# Walking Through Computed Variants of a Minibinder for an Archaeal NUDIX Hydrolase

The target is a NUDIX hydrolase from Candidatus Bathyarchaeota archaeon; the sequence shown may be one domain of it.

Target sequence: MLLRRNIQLVEERVLFKGRRLVLAERVFASNGAKFKAEVVKFGEAAAIVPIKGDGKIVLINQFRGSLNRWILEVPAGRVNPSESPEETARRELIEEIGYSAEKLTRLASIYMSPGYSDEILHIFLAEDLAYVGVKREKDEIIETIELKLEEAINRCLSEKVADSKTISALFLAQKYLSSPNSQSLLR

The binder is a 91-residue helical minibinder.

Starting design: GFSKYDLFKNPKKATVLIIASRLYDALGEDPDEYDKLRDALFSYLKKKGLSIEDMKKFIEEDGNAEQRKAIEALLAGDLEYYEENFGKAAQ

Backbone model:
Amino acid sequence: MLLRRNIQLVEERVLFKGRRLVLAERVFASNGAKFKAEVVKFGEAAAIVPIKGDGKIVLINQFRGSLNRWILEVPAGRVNPSESPEETARRELIEEIGYSAEKLTRLASIYMSPGYSDEILHIFLAEDLAYVGVKREKDEIIETIELKLEEAINRCLSEKVADSKTISALFLAQKYLSSPNSQSLLR
Amino acid sequence: GFSKYDLFKNPKKATVLIIASRLYDALGEDPDEYDKLRDALFSYLKKKGLSIEDMKKFIEEDGNAEQRKAIEALLAGDLEYYEENFGKAAQ
């Protein structure tokens, strides 16, 4: 451990609690001094790179009200209190694109915006997919697009502003699939 | 029941039960989706080495009324199609 000042969280209070966001203030103590930071409490989410037997990645074209734009994204969703990130990944995959996966590989876990949020995103590669269908009330909002991995990366990067979780997931999948440890995928 | 159902504990049973629910939703409502789901289910059974009897057992053990109705309709209307296109004699 490097020689660093000891910092302790001494207090947290909720400033605002919405349907999707909890804004809190944290007070820290270090050598008799206190300082504050604001945090958007989000918790954990899972994102999934779904690769089909033909090598294509399934992406969704998602309307984001906060951006007033359609954004090309990997399937993703929040981890529910009773779920592991793996359980979330399997559930979100079924709910958003109608596929079940038998093989799920965690590629990384990343902080999304540590400057102001506690959000952790768990990124998975999903393989050995089986079509199971999408529940009807959701299929009117989500459009799927299937592209080879390199084409998916190029499509996302051609946007003026790309989705960070999607770019991260696609590059992590590319790195994983090009490594010697992924030899089972080459067969 | 449902509380005994776990995607990680028995993914083959879970997959079959999910498709059965979707077949019920499509039955009489969306013939193209029904056919796609039917072929997906039969292809899954073949790919995973599951028999029609294995599927029926999954439904008996943990299926709800809708899933049972869907699989009953499937077996009544599509079993010959299964045997011709996904059974040992197929392809």

## The site

The target offered three kinds of surface. One helix carried the acidic Glu86 and Glu87 beside the basic Arg90 and Arg91, with Ile94 further along. Strand residues Ser100, Glu102, Ala130 and Tyr131 formed the middle. A loop from Val132 to Arg136 lay at one edge, and Asp128 added another negative charge.

In the starting design, binder helix 1 met the target helix through Phe8, helix 2 reached the loop, and helix 3 covered Tyr131 and the acidic residues Glu102 and Asp128.

Structures and outcomes alike are computed; no laboratory measurement of affinity supports them. Each variant was compared with the running best, which changed only when a variant was predicted to bind better.

## K4A, F8V and K12R

On binder helix 1, Lys4 had no steady target contact, while Phe8 lay against target Glu86, Glu87 and Arg90. On helix 2, Lys12 only grazed target Glu102.

When K4A, F8V and K12R were introduced into the starting design, predicted binding to the target improved, and all three were carried forward. Ala4 now touched Glu83 and Glu87, Val8 kept both helix glutamates but lost Arg90, and Arg12 formed a salt bridge with Glu102. That new charge pairing may have helped, though the three effects cannot be separated.

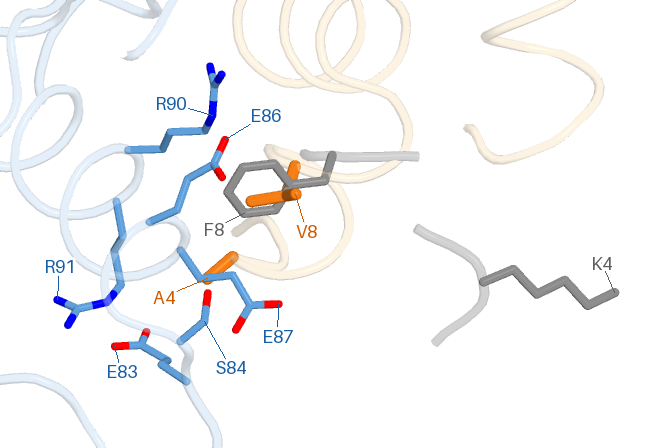
K4A and F8V near target Glu83, Glu86, Glu87 and Arg90, with old side chains in gray, new ones in orange and target residues in blue. Only one of the repeated predictions is pictured each time, with dashes for its possible hydrogen bonds; some don't hold up in repeat predictions, and the text doesn't count them.

## I19L, K36R and A40S

Ile19 on binder helix 2 sat against target Val132. Lys36 and Ala40, both on helix 3, lay against target Tyr131.

When I19L, K36R and A40S were modeled together, the complex was predicted to be stabilized, and the trio joined the running best. Leu19 and Arg36 kept their predecessors' contacts. Ser40 added a hydrogen bond to the backbone of Tyr131, a plausible contributor, since alanine's side chain cannot form one. Binder Thr15 also gained contact with target Ser100.

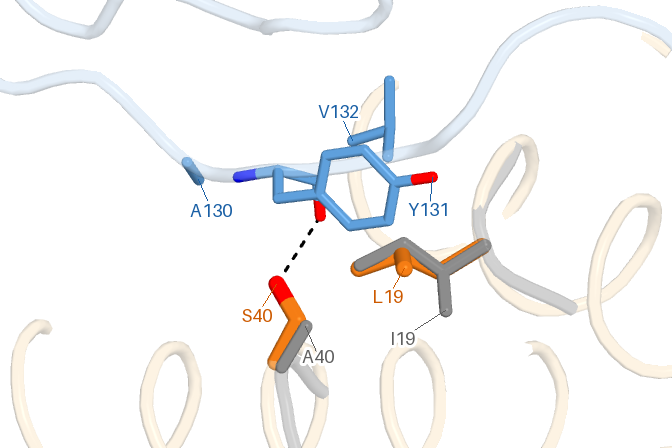
I19L and A40S beside target Ala130, Tyr131 and Val132.

## L19Y, D25Q and K48E

Leu19 touched target Val132, and Asp25, also on helix 2, touched target Arg136. On helix 3, Lys48 paired with both Glu102 and Asp128 of the target.

Modelled in complex with the target, this variant was seemingly a much weaker binder, so the running best stood. Its pose was too uncertain for new contacts to be read. K48E would place a negative charge near two others, so repulsion is a reasonable suspicion, but the other substitutions may share the blame.

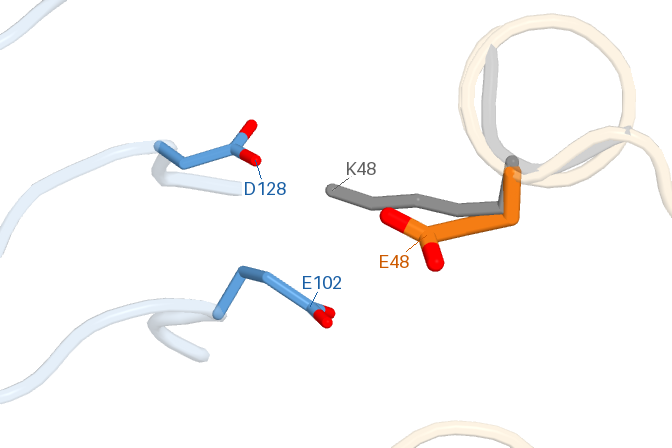
K48E laid onto the earlier design's pose, beside target Glu102 and Asp128.

## Y44F, F58M and A70G

Tyr44 on helix 3 rested on target Ala130; its starting hydrogen bond to Glu102 was no longer present in the running best. Phe58 on helix 4 and Ala70 on helix 5 had no steady target contact.

The variant showed improved predicted binding to the target, and all three substitutions were kept. Phe44 still covered Ala130, while positions 58 and 70 stayed away from the interface. Binder Arg22 gained a hydrogen bond to the backbone of Val132, but Thr15 lost Ser100. The contacts do not settle which substitution mattered.

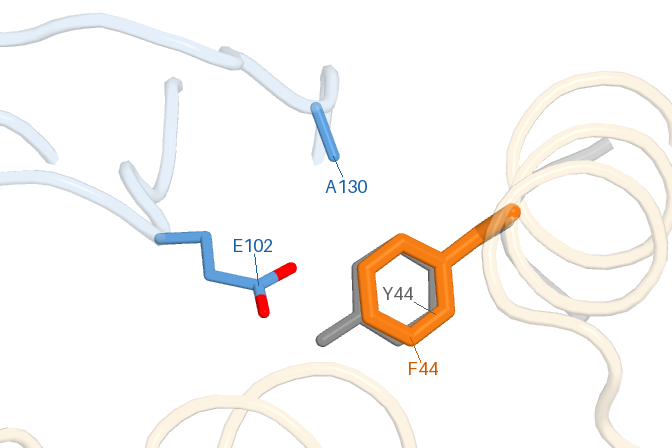
Y44F beside target Glu102 and Ala130.

## Y5H, D35K and K47R

Tyr5 on helix 1 only brushed target Glu87. On helix 3, Asp35 had no steady contact, and Lys47 formed a salt bridge with target Asp128.

One would expect this variant, compared with the running best, to bind the target more tightly; it became the new running best. His5 formed a hydrogen bond to Glu87. Arg47 kept the salt bridge and added a hydrogen bond to the backbone of Leu129. These extra polar contacts offer a likely reason, while Lys35 remained without a steady contact. Thr15 also regained Ser100, though Arg22 lost Val134.

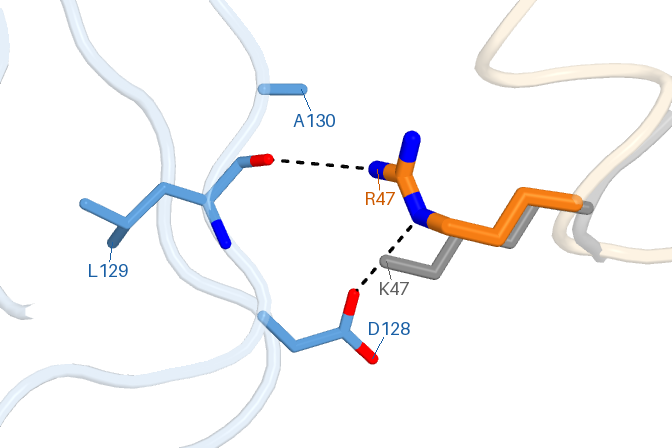
K47R near target Asp128, Leu129 and Ala130.

## A4L, E33V and K48N

Ala4 touched target Glu87. Glu33 on helix 3 hydrogen-bonded to target Tyr131, and Lys48 held its salt bridges with Glu102 and Asp128.

When A4L, E33V and K48N were introduced into the running best, predicted binding declined, and none was kept. Leu4 reached more of the target helix, touching Glu83, Glu87 and Arg91, but Val33 lost Tyr131 and Asn48 merely grazed Glu102. Phe2 and His5 of the binder also lost their contacts. The loss of polar and charged partners probably outweighed Leu4's gain.

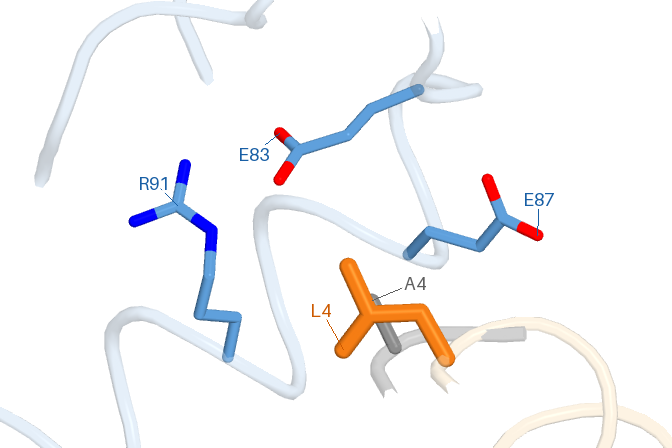
A4L beside target Glu83, Glu87 and Arg91.

## R22V, A26V and F44V

Arg22 on helix 2 hydrogen-bonded to the backbones of target Val132 and Gly133 and lay against Lys135. Ala26, on the same helix, had no steady contact; Phe44 covered target Ala130.

When the three valines were modeled, the complex was predicted to be destabilized, and the running best was unchanged. Val22 had only a slight contact with Val132, and Val44 had little with Ala130. Valine cannot supply arginine's side-chain hydrogen bonds and is smaller than phenylalanine; either loss could have contributed.

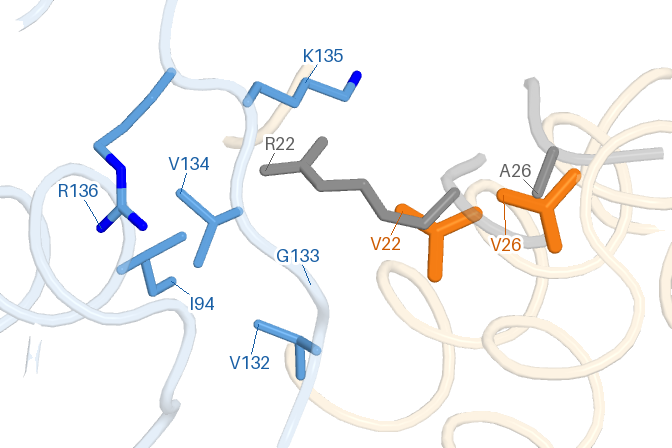
R22V and A26V near target Val132, Gly133, Val134 and Lys135.

## F2A, V8R and P11E

Phe2, in the loop before helix 1, packed against target Arg91 and Ile94. Val8 touched Glu86 and Glu87, and Pro11 at helix 2 touched Glu102.

Modelled with the target, this variant was seemingly a weaker binder, and its substitutions were dropped. Ala2 lost its contacts and Arg8 turned up against Glu102 instead. Glu11 gained a salt bridge with Arg90, yet Ala4, His5 and Leu7 of the binder each lost a contact. One new charge pair apparently did not make up for the lost packing.

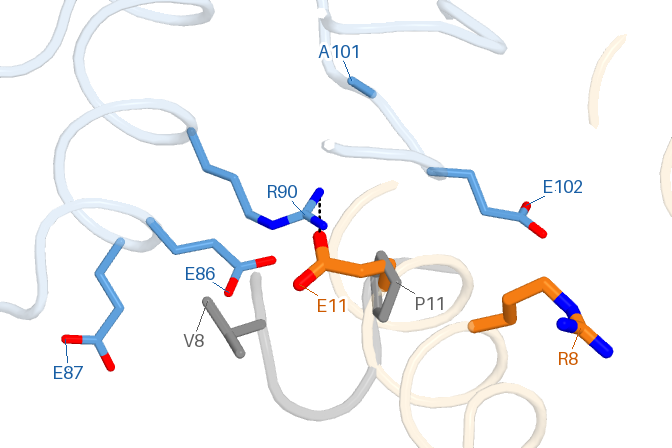
V8R and P11E near target Glu86, Glu87, Arg90 and Glu102.

## H5F, R12P and A65P

His5 hydrogen-bonded to target Glu87, and Arg12 formed a salt bridge with Glu102. Ala65 on helix 5 had no steady target contact.

The variant showed reduced predicted binding to the target, and the running best remained. Phe5 had no steady contact; Pro12 still touched Glu102 but, being uncharged, could not keep the salt bridge. Thr15 swapped Ser100 for a hydrogen bond to Glu102. Losing two polar interactions is a likely cause, though a proline at position 65 could also have disturbed its helix.

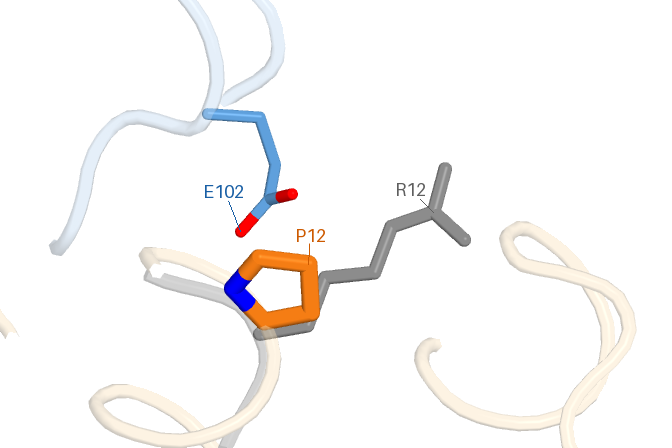
R12P beside target Glu102.

## H5F, E29M and R36Y

His5 again began with its hydrogen bond to target Glu87. Glu29, in a loop, had no steady contact, and Arg36 lay against target Tyr131.

One would expect this variant to bind the target more weakly than the running best, which was retained. Phe5 only skimmed Glu87. Tyr36 still packed against Tyr131, so loss of that contact does not explain the result. The missing hydrogen bond at position 5 is one possible reason; Phe2 and Glu33 of the binder also lost packing.

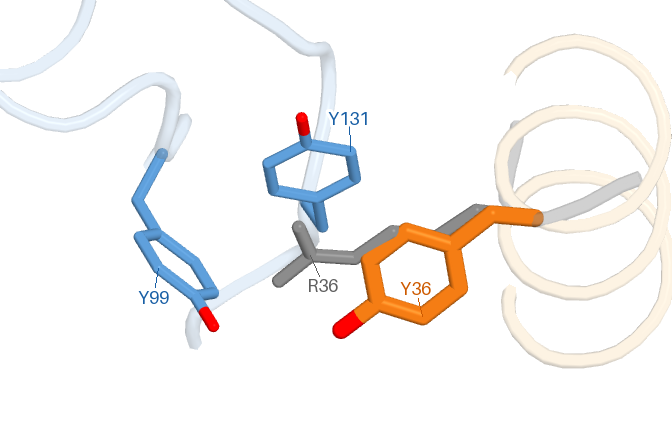
R36Y near target Tyr99 and Tyr131.

## T15L, L19I and R36Y

On helix 2, Thr15 hydrogen-bonded to target Ser100, and Leu19 touched Val132. Arg36 packed against Tyr131.

When these substitutions were introduced into the running best, predicted binding declined sharply, and none was carried forward. Leu15 touched Ser100 and Val132 but, with a nonpolar side chain, could not preserve the hydrogen bond. Ile19 and Tyr36 kept their neighbors, while Phe44 lost Ala130. The lost hydrogen bond may have contributed, but the contacts hardly account for so large a drop.

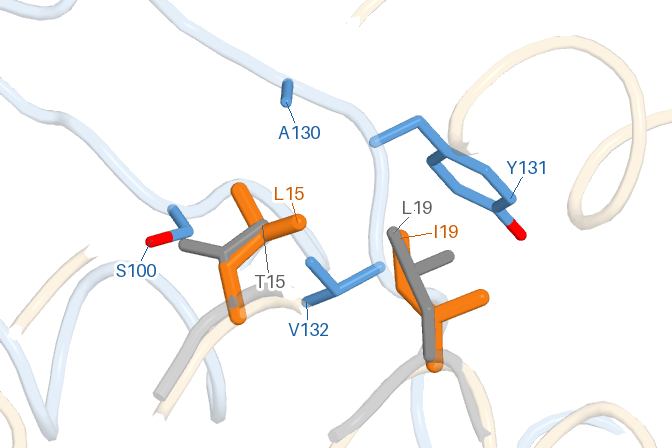
T15L and L19I near target Ser100, Ala130, Tyr131 and Val132.

## L7E, P11Y and R12N

Leu7 on helix 1 packed against target Arg90 and Ile94. Pro11 touched Glu102, and Arg12 held its salt bridge there.

When L7E, P11Y and R12N were modeled, the complex was predicted to be destabilized, and the running best stood. Tyr11 gained considerable contact, including hydrogen bonds to Ser100 and to the backbones of Ser100 and Glu102. Glu7 and Asn12, however, had no steady contacts, and Phe2 and Ala4 lost theirs. Replacing a greasy side chain and a positive one probably cost more than Tyr11 returned.

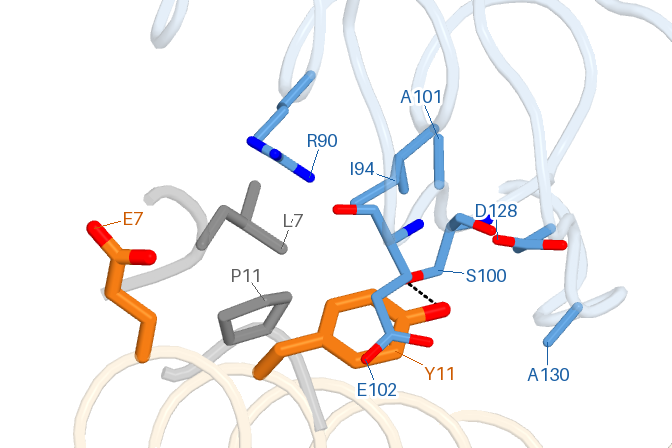
L7E and P11Y near target Arg90, Ile94, Ser100 and Glu102.

## L7M, L19F and E33P

Leu7 covered target Arg90 and Ile94, Leu19 touched Val132, and Glu33 hydrogen-bonded to Tyr131.

Modelled in the complex, this variant was seemingly a weaker binder, so all three substitutions were discarded. Met7 exchanged Ile94 for Arg91. Phe19 spread over Ala130, Tyr131 and Val132, but Pro33 had no steady contact, and Phe2 and Leu37 lost packing. Proline cannot replace glutamate's side-chain hydrogen bond, which may be part of the explanation.

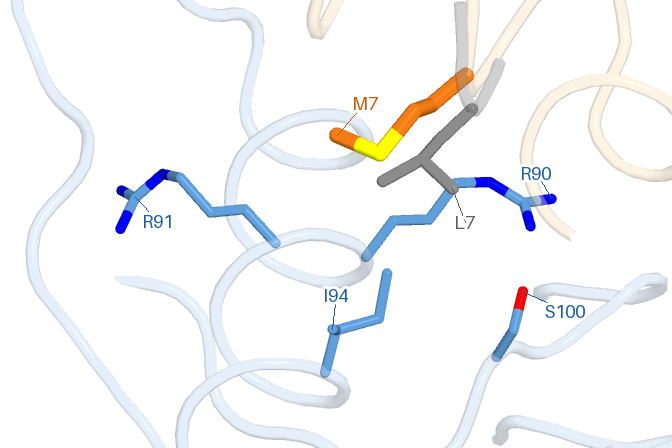
L7M near target Arg90, Arg91 and Ile94.

## V8T, L37Y and K48Y

Val8 touched target Glu86 and Glu87. On helix 3, Leu37 packed against Tyr131 and Val132, and Lys48 held its two salt bridges.

The variant showed greatly reduced predicted binding, and the running best was kept. Thr8 and Tyr37 retained their predecessors' contacts. Tyr48 still touched Glu102 but, lacking a positive charge, formed no salt bridge. Arg47 also lost its bridge to Asp128, and Glu33 lost Tyr131, while Arg36 gained a hydrogen bond to it. Weakened charge pairing is the clearest suspect.

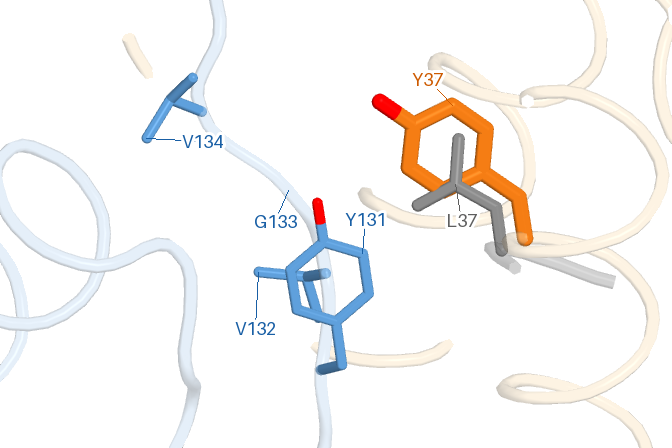
L37Y near target Tyr131, Val132, Gly133 and Val134.

## F2L, L7Y and L19V

Phe2 packed against target Arg91 and Ile94, Leu7 against Arg90 and Ile94, and Leu19 against Val132.

One would expect this variant to bind the target more weakly than the running best, which again stood. Leu2 had no steady contact and Tyr7 had only a faint one with Arg90, whereas Val19 kept Val132. His5 gained a hydrogen bond from its backbone to Glu87, but Arg22 lost its bond to the backbone of Val132. Reduced packing on the target helix probably mattered.

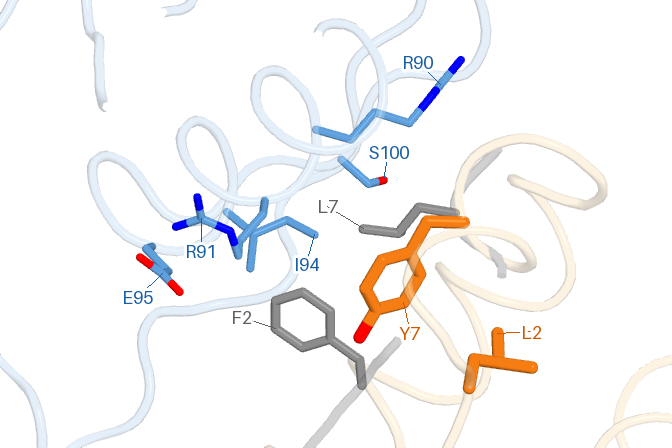
F2L and L7Y near target Arg90, Arg91 and Ile94.

## R36K, S40G and R47K

Arg36 packed against target Tyr131, and Ser40 hydrogen-bonded to that residue's backbone. Arg47 combined a salt bridge to Asp128 with a hydrogen bond to the backbone of Leu129.

When the three were introduced into the running best, predicted binding declined, and none was kept. Lys36 still covered Tyr131, and Lys47 kept the salt bridge but not the hydrogen bond. Gly40, with no side chain to offer, had no steady contact. The two lost hydrogen bonds are a plausible shared reason.

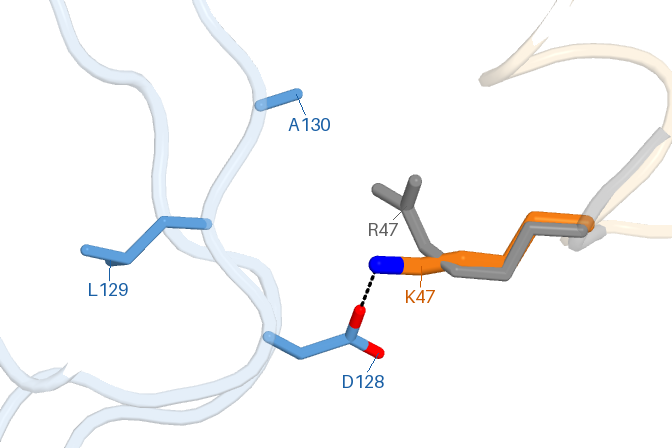
R47K beside target Asp128, Leu129 and Ala130.

## F2W, L37I and K48M

Phe2 packed against target Arg91 and Ile94, Leu37 against Tyr131 and Val132, and Lys48 paired with Glu102 and Asp128.

When F2W, L37I and K48M were modeled, the complex was predicted to be strongly destabilized, and the running best was left intact. Trp2 and Ile37 kept the same neighbors. Met48 touched Glu102 but, being uncharged, formed no salt bridge, and Arg47 lost its own with Asp128. The loss of charge pairing is again the likeliest visible reason.

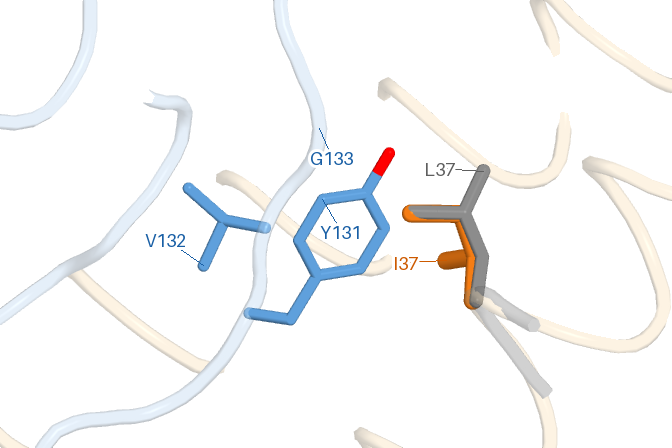
L37I near target Tyr131, Val132 and Gly133.

## The final design

The overall best was the design reached with Y5H, D35K and K47R, which also carried the three earlier sets of accepted substitutions. It was predicted to bind far better than the starting design.

Final design: GFSAHDLVKNPRKATVLILASRLYDALGEDPDEYKRLRDSLFSFLKRKGLSIEDMKKMIEEDGNAEQRKGIEALLAGDLEYYEENFGKAAQ

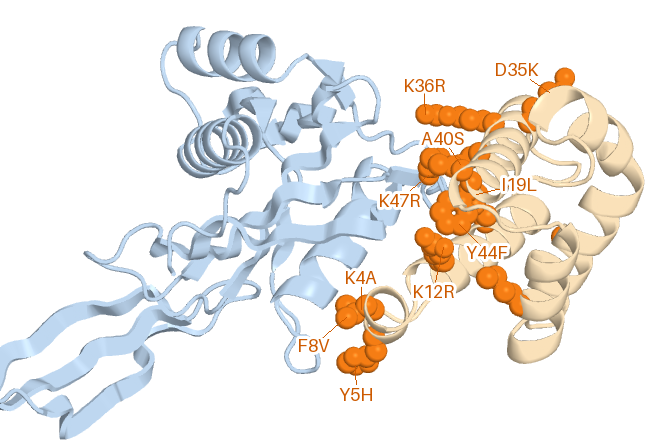
The whole final complex, with the target in pale blue, the binder in pale orange and the side chains that differ from the start as orange spheres.

## What this target wants from a binder

The predictions favor positive side chains facing Glu102 and Asp128. Lys48 is the most consistent example: glutamate, asparagine, tyrosine and methionine all appeared in weaker variants, though always with other substitutions. Arginine was favored at positions 12 and 47, where it could form salt bridges, and at 47 it also reached the backbone of Leu129.

Around Tyr131 and the neighboring loop, they favor side chains that hydrogen-bond as well as fill space: Glu33, Ser40 and Arg22, with Thr15 doing similar work at Ser100. Leu19, Leu37 and Phe44 supply the nonpolar packing. Arg36 was also favored, although its replacements kept the contact with Tyr131, so its advantage remains unexplained.

Against the target helix, the predictions favor Phe2 and Leu7 for packing, a small residue at 4, valine at 8 and histidine at 5. Larger or more polar replacements were not reliably better, even when they gained contacts.

What to avoid, then, is negative charge near Glu102 and Asp128, the loss of side chains that hydrogen-bond to the strands and loop, and the assumption that more contact means better binding. Because substitutions were tested in groups, these are preferences to test one position at a time, not settled rules.